# Tracing substitutions in a nanobody designed against a bacterial thioredoxin

The target is a bacterial thiol reductase, thioredoxin.

Target sequence: MNRGILYFSAPWCGPCKVMSPLIEQMEKQGKIKVKKINVDYDAQMPQKYSVKSVPTLILTDLDGNEISRKIGNLSEQQIQDFYNG

Starting nanobody (numbered sequentially along the chain): QVQLVESGGGSVQAGGSLRLSCAASGVTGSISKMGWFRQAPGKQREFVAAIIISSGETYYADSVKGRFTITRDNAKNTMYLQMDSLKPEDTAVYYCNAWVDASANYYEAYWGQGTQVTVSS

Modelled complex:
């Protein structure tokens, strides 16, 4: 089943600096499908999904509907479980 | 309970200046970033300017570079936006926002209620 993660982050965010390389590596390895959103410049996506925290992961279906979300740093295994759940 | 209160909005003729203020209260953690967004009627909210509290680094939207200056008074938890050479397209409600350390794992955003800026030609 096709699904995707919306990953909300910012470059000044300490926890995001740890998690962003994991997200990028997992995407490159084909383990997850992800769209990265920088909250410093994108005012629309955080508003659309009511995102008030970074880092935030939102799992979406093919139509962009939110299935679930996680706030804060996650390990690679936790990200994989979130994507597959 | 974090609260952000904007002030300094109003009406001004094109070419004029205004200074907006954003006062933060109720902050129990530290503020990591403060900034300004604006929204004109019928348009989407857009980024204007930001300041990173630890470094003092500032960012500006291309449309305001050279005309707007963001500064902060650390002693008062207050941020300012000096707006010079104002144009009618700067007309909007201006919102301040702040990102606050909520835990070691994430930051939270807070928003003010906005202040109206109207620039007449």
């Amino acid at each position: 089943m096709n699904r995707g993660i919306l990953y909300f982050s910012a470059p000044w965010c300490g926890p995001c600096k740890v998690m962003s390389p994991l997200i990028e590596q997992m995407e490159k390895q084909g383990k997850i499908k992800v769209k990265k959103i920088n909250v410093d410049y994108d005012a629309q996506m955080p508003q659309k999904y009511s995102v008030k925290s970074v880092p935030t992961l939102i799992l979406t279906d093919l139509d962009g509907n939110e299935i679930s979300r996680k706030i804060g740093n996650l390990s690679e295994q936790q990200i994989q479980d979130f994507y597959n759940g | 309970q974090v609260q952000l209160v904007e002030s300094g909005g109003g009406s001004v003729q094109a070419g004029g200046s205004l200074r907006l203020s954003c006062a933060a209260s109720g902050v129990t953690g530290s503020i990591s970033k403060m900034g300004w967004f604006r929204q004109a009627p019928g348009k989407q909210r857009e980024f204007v300017a930001a300041i990173i509290i630890s470094s003092g680094e500032t960012y500006y939207a291309d449309s305001v570079k050279g005309r707007f200056t963001i500064t902060r008074d650390n002693a008062k938890n207050t941020m300012y936006l000096q707006m010079d050479s104002l144009k009618p397209e700067d007309t909007a409600v201006y919102y301040c926002n702040a990102w606050v350390d909520a835990s070691a794992n994430y930051y939270e955003a807070y928003w003010g209620q906005g202040t109206q800026v109207t620039v007449s030609s």

Every structure and outcome described here was computed rather than measured.

## Trial 1: Y107->G

In the starting design, which served as the first template, Y107 in CDR3 lay against the target's W12, C13 and P15 and formed a backbone hydrogen bond with its V54. With Y107->G, predicted affinity decreased sharply. No reliable binding pose emerged. Glycine has no side chain to cover this nonpolar patch, and its flexibility may also have loosened the loop.

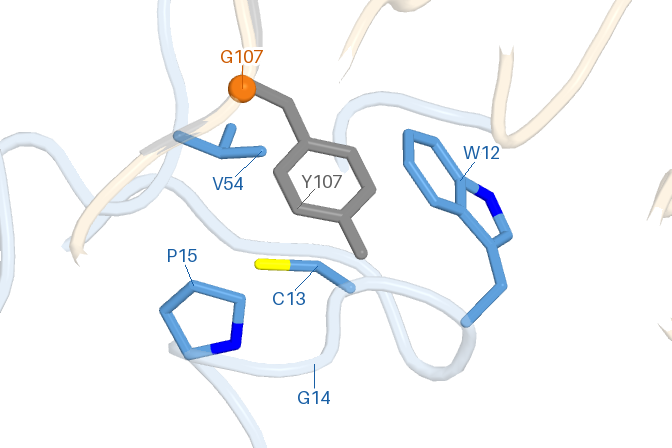
Y107->G beside the target's W12, C13, P15 and V54, with the old side chain in gray, the new residue in orange and the target in blue. Dashes in these pictures mark polar contacts in a single prediction; the description keeps to bonds found in a majority of the models.

## Trial 2: Y107->L

Y107->L replaced the same ring, over the target's W12, C13 and P15, with a branched aliphatic side chain. The variant scored far above the starting design and became the template. Leucine kept W12, P15 and the backbone bond to V54, but not C13, while the binder's K33 lost its packing against target D40 and retained their salt bridge. With no contact gained at this position, the likely explanation is that a smaller nonpolar group fitted the patch more comfortably.

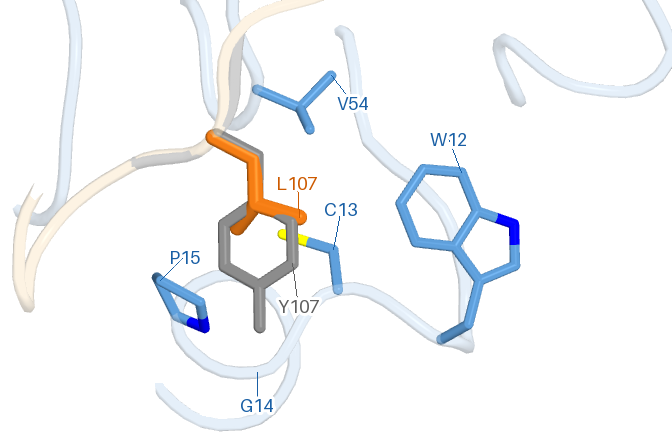
Y107->L with the target's W12, C13, P15 and V54.

## Trial 3: Y106->L

The neighboring CDR3 residue, Y106, rested on I71 in a target strand. Y106->L brought a large decrease in predicted affinity. Leucine only grazed I71 and the nearby P15, S53, V54, P55 and G72, suggesting that it lacked the reach or flat face needed to settle there.

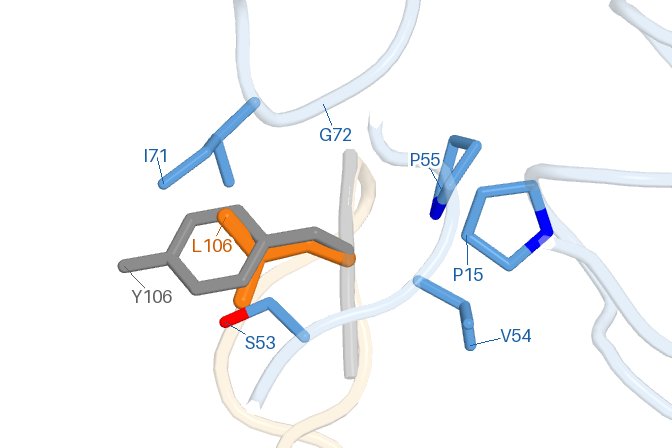
Y106->L near the target's P15, P55, I71 and G72.

## Trial 4: Y59->N

In the template, Y59 of CDR2 hydrogen-bonded to the target's W12 and D40 and packed against D40 and Y41. The Y59->N variant scored below the template. Asparagine made no lasting contact with the target: although it can form hydrogen bonds, it was probably too short to reach these partners.

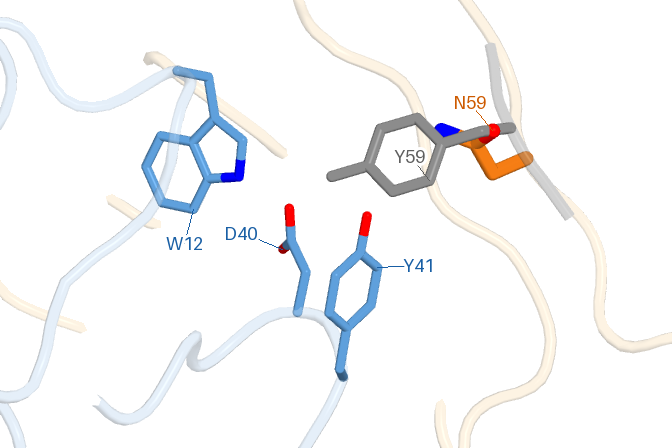
Y59->N with the target's W12, D40 and Y41.

## Trial 5: K33->W/W99->V

K33 in CDR1 touched the target's W12 and formed the salt bridge with D40, while W99 in CDR3 spanned target residues W12, V39, K52, S53 and V54. Predicted affinity decreased steeply for K33->W/W99->V. The complex could not be modelled with confidence. Losing the charge pair, losing the broad indole surface or crowding position 33 could each have contributed.

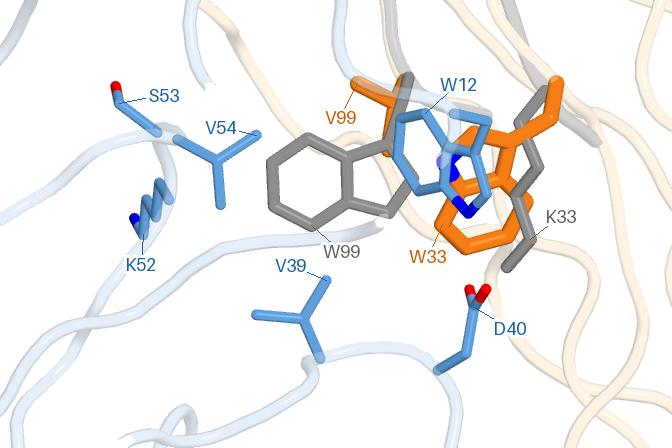
K33->W/W99->V laid onto the template's pose, with the target's W12, V39, D40 and K52 to V54.

## Trial 6: N105->A/L107->N

N105 in CDR3 made a backbone hydrogen bond with target N73, and L107 covered target W12 and P15. Together, N105->A/L107->N scored below the template. Both positions kept their backbone bonds, but N107 lost P15, and the binder's Y59 let go of target D40 and Y41. A polar amide on a nonpolar patch is a plausible cause, though the alanine may share responsibility.

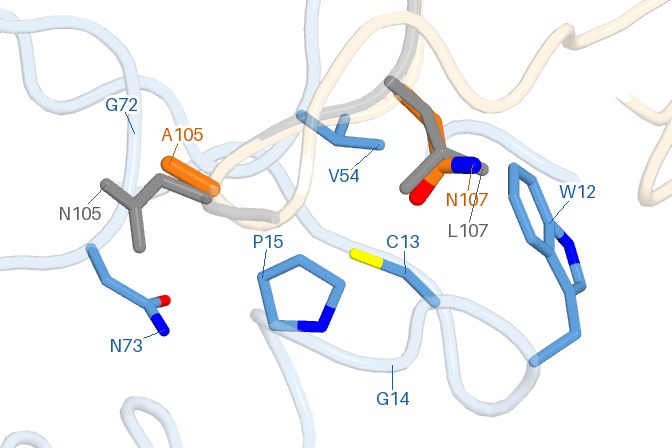
N105->A/L107->N with the target's W12, P15, V54 and N73.

## Trial 7: W99->L/L107->V

W99->L/L107->V shrank two CDR3 side chains, the tryptophan stretching from target W12 to V54 and the leucine on W12 and P15. Predicted affinity decreased greatly. L99 touched only C13, and V107 lay on C13 and P15, keeping its bond to V54. Elsewhere, the binder's Y59 gained packing on W12 and Y106 on S53, but S32 left W12, and the hydrogen bonds from R45 to target Q44 and from Y59 to D40 disappeared. Neither smaller residue still covered W12, which probably unsettled the interface.

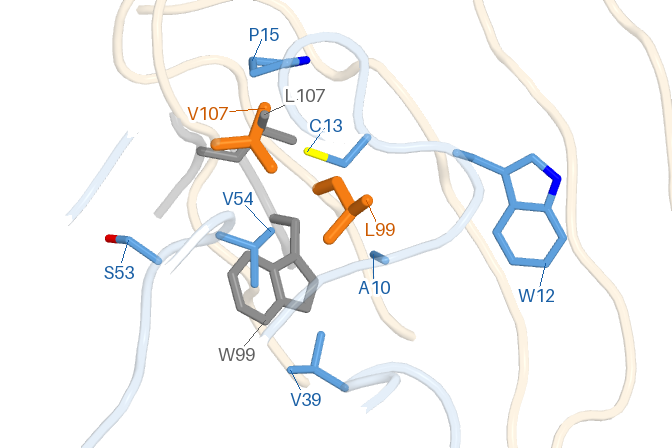
W99->L/L107->V with the target's W12, C13, P15, V39 and V54.

## Trial 8: A104->P/Y106->F

A104 in CDR3 only brushed the target's P15, while Y106 leaned on I71. The combination A104->P/Y106->F scored below the template. Both new residues kept those contacts, yet the binder's Y59 lost its hold on target D40 and Y41. Either the stiffer backbone or the missing hydroxyl might have shifted the pose.

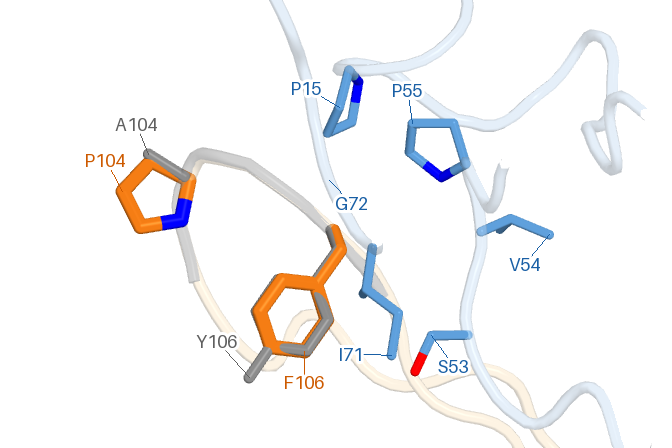
A104->P/Y106->F near the target's P15, P55 and I71.

## Trial 9: L107->E

L107->E put a negative charge where leucine met the target's W12 and P15. Predicted affinity decreased. Glutamate kept W12 and the backbone bond to V54 but traded P15 for C13, and the binder's Y59 lost contact with target D40. The carboxylate formed no salt bridge, so shielding it from water probably carried an uncompensated cost.

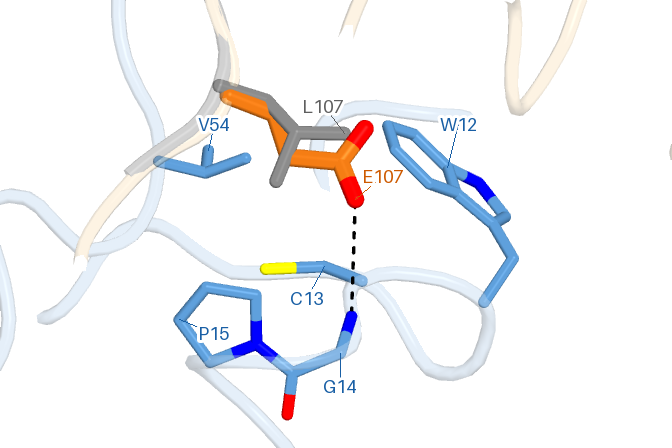
L107->E with the target's W12, C13, P15 and V54.

## Trial 10: N105->W

N105 engaged the target through its backbone bond to N73. With N105->W, the design scored far below the template. That bond survived, tryptophan added packing against N73, and the binder's L107 gained contact with target C13. These contacts do not explain the loss, although the bulky ring may have strained the loop.

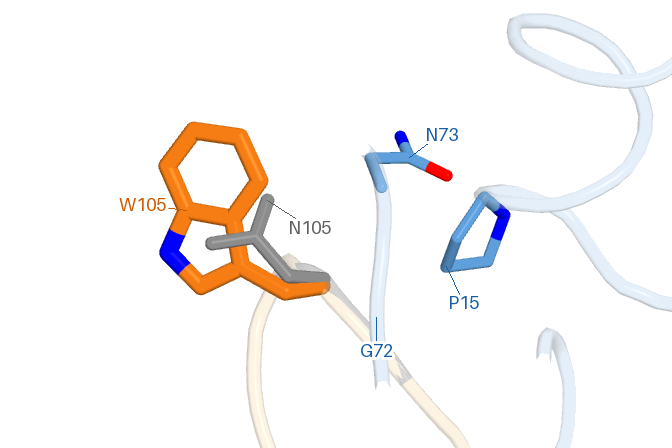
N105->W with the target's P15, G72 and N73.

## Trial 11: K33->L

K33->L removed the positive charge from the residue that touched target W12 and paired with D40. The decrease in predicted affinity was large. Leucine still packed on W12, but the salt bridge was gone. As this was the only substitution, it strongly suggests that nonpolar contact could not replace the charge pair.

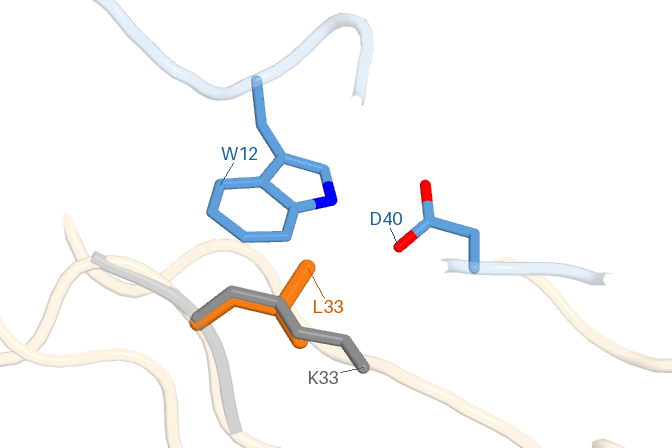
K33->L with the target's W12 and D40.

## Trial 12: I52->L/Y59->H

In CDR2, I52 sat against the target's W12, and Y59 reached W12, D40 and Y41. The I52->L/Y59->H variant scored below the template. L52 stayed on W12, but H59 found no stable partner. The binder's framework residue F47 also lost target Y41, while Y106 picked up G72. Histidine may have been too short, like asparagine before it, though its effect was not isolated.

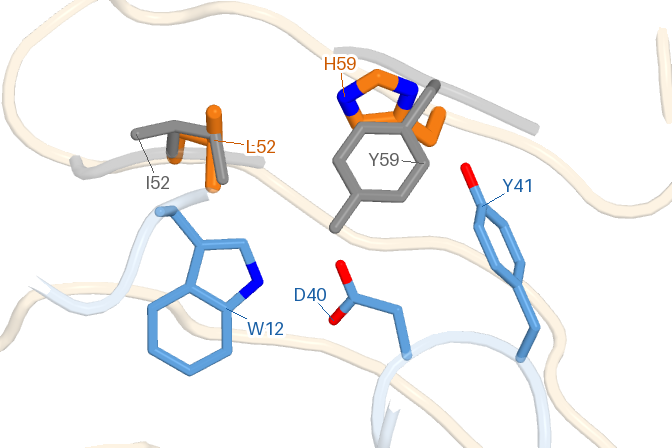
I52->L/Y59->H with the target's W12, D40 and Y41.

## Trial 13: I52->T/Y106->H

I52->T/Y106->H introduced smaller, more polar residues at the contacts with target W12 and I71, respectively. Predicted affinity decreased markedly. H106 remained on I71, but T52 made no persistent contact. The binder's Y59 lost target D40, and L107 gained C13. Reduced nonpolar cover at either site could account for the result.

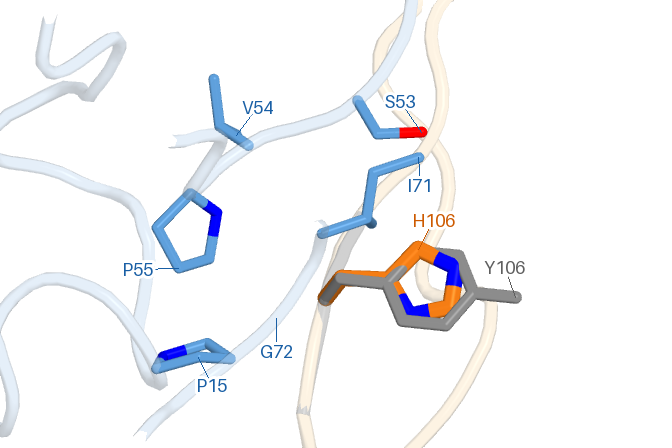
Y106->H with the target's P15, P55, I71 and G72.

## Trial 14: L107->P

L107 combined packing on target W12 and P15 with a backbone bond to V54. The substitution L107->P scored far below the template. Proline touched W12, C13 and V54 and retained a backbone bond to V54, but lost P15. Nearby, the binder's N105 lost its bond to N73 and Y106 gained G72. Proline restricts the backbone and has no amide hydrogen, so it probably distorted this stretch of CDR3.

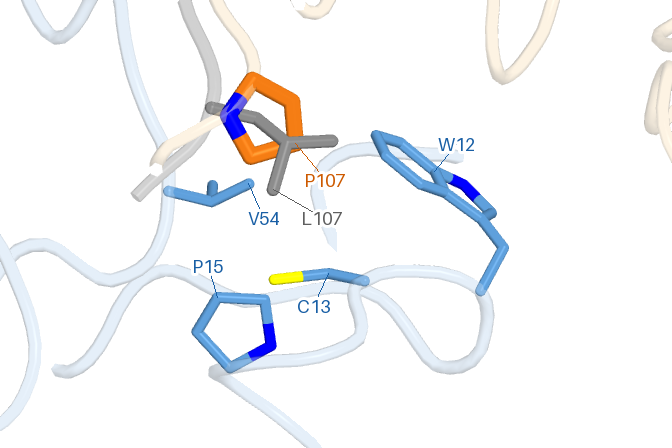
L107->P with the target's W12, C13, P15 and V54.

## Trial 15: S32->F/A104->R

S32 in CDR1 touched the target's W12, and A104 lay at the fringe of P15. Enlarging both through S32->F/A104->R caused a steep decrease in predicted affinity. Neither side chain found a new partner. The binder's Y106 and L107 gained target S53 and C13, respectively, but Y59 lost D40 and Y41. The extra bulk may have nudged the binder out of position.

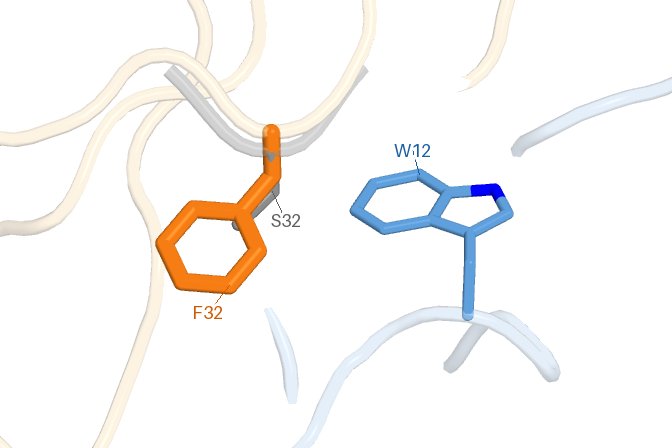
S32->F beside the target's W12.

## Trial 16: Y59->K/L107->F

Y59->K/L107->F changed the tyrosine contacting target W12, D40 and Y41 along with the leucine on W12 and P15. This pair scored far below the template. K59 hydrogen-bonded to and packed on Y41 alone, with no salt bridge to D40. F107 reproduced the contacts of the original tyrosine, and the binder's K33 again packed on D40. The resemblance to the starting design suggests that a ring suited position 107 less well than leucine, but the lysine may also have contributed.

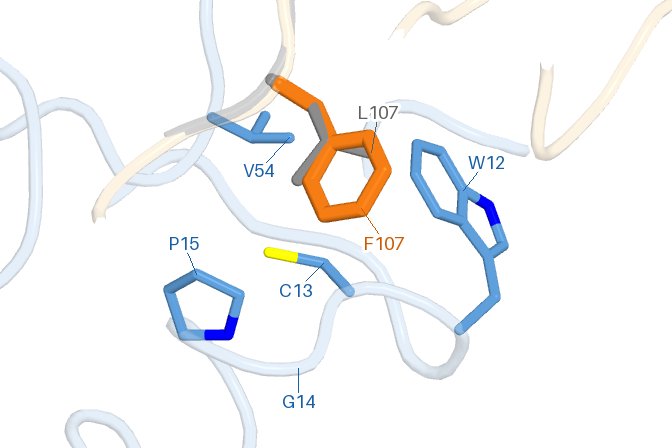
L107->F with the target's W12, C13, P15 and V54.

## Trial 17: G29->S/K33->R

G29->S/K33->R altered two CDR1 positions: a glycine with no regular target contact, and the lysine that met target W12 and D40. Predicted affinity increased, and the variant became the template. S29 likewise made no stable contact, while R33 preserved both the W12 packing and the salt bridge. Arginine's flat, charged group may suit a site between an indole and a carboxylate, or serine may have steadied the loop. The two were not tested separately.

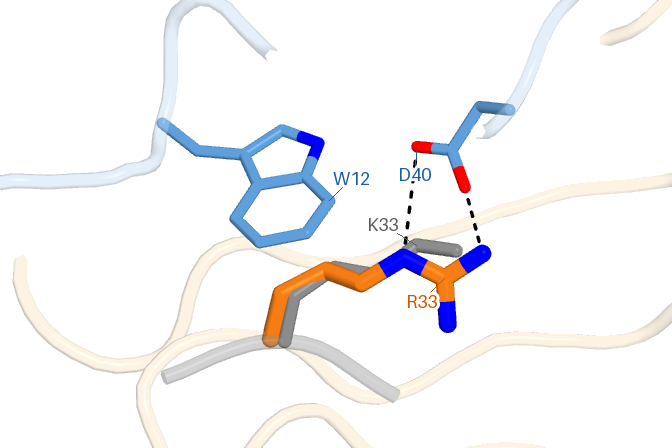
K33->R with the target's W12 and D40.

## Trial 18: E57->S/A104->P

E57 in CDR2 had no sustained contact with the target, and A104 only skimmed its P15. The E57->S/A104->P variant scored below the new template. Neither position changed its contacts, although the binder's R45 lost its packing on target Q47. Any effect was probably indirect.

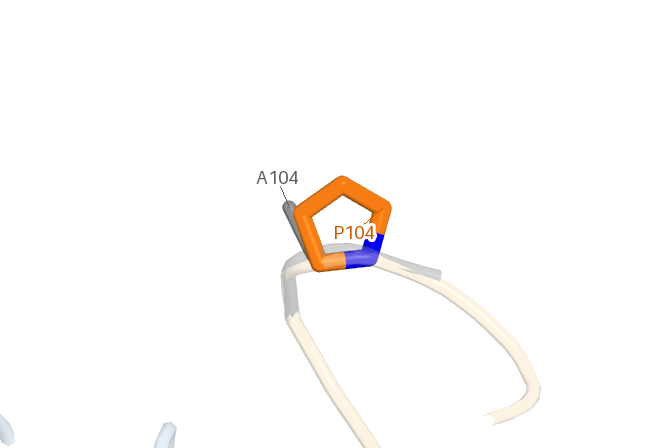
A104->P, with no target residue close enough to be drawn.

## Trial 19: A104->P

A104->P was next made alone, at the same glancing contact with target P15. Predicted affinity decreased. Proline still only brushed P15, and the binder's F47 lost contact with target D40. The proline was thus unfavorable by itself, perhaps by constraining CDR3, and may explain the results of trials 8 and 18.

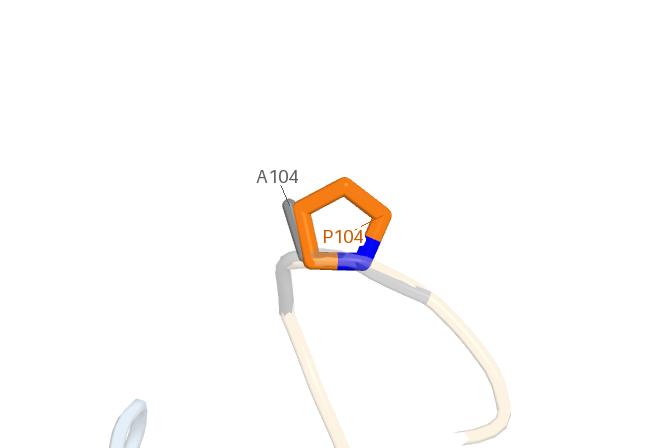
The single substitution A104->P, with no target residue near enough to be shown.

## The resulting design

The best design was the template from trial 17, carrying G29->S/K33->R/Y107->L. It scored far above the starting design, and its interface was predicted with confidence.

Final sequence: QVQLVESGGGSVQAGGSLRLSCAASGVTSSISRMGWFRQAPGKQREFVAAIIISSGETYYADSVKGRFTITRDNAKNTMYLQMDSLKPEDTAVYYCNAWVDASANYLEAYWGQGTQVTVSS

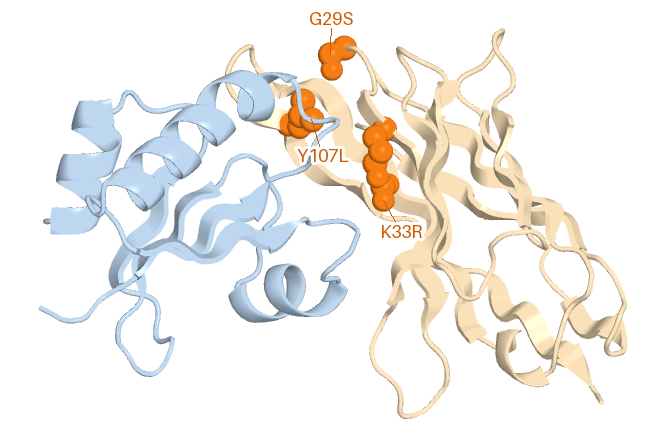
The whole final complex, with the target in pale blue, the binder in pale orange and side chains that differ from the start as orange spheres.

## What the predictions favor for this target

The predictions favor a binder that surrounds the target's W12 with residues 33, 52, 99 and 107. Position 107 did best with leucine, a medium-sized nonpolar side chain that covered target W12, C13, P15 and V54 in the final model. Position 33 appears to need a positive charge facing target D40, with arginine in the best design. Tryptophan at 99 and isoleucine at 52 are worth keeping, although they were only replaced alongside other substitutions.

CDR3 was also held by backbone bonds from N105, L107 and A109 to the target's N73, V54 and K52, with Y106 resting on I71. The framework residues F37, Q44, R45 and F47 covered the target's surface from D40 to Q47. Tyrosine was preferred at binder position 59, though it was not among the final model's steady contacts.

The predictions argue against glycine, proline or a negative charge at 107, proline at 104, tryptophan at 105, and leucine at 33 or 106. Added contacts alone were a poor guide: what the models favored was nonpolar packing of the proper size, an intact salt bridge and an undisturbed CDR3 backbone.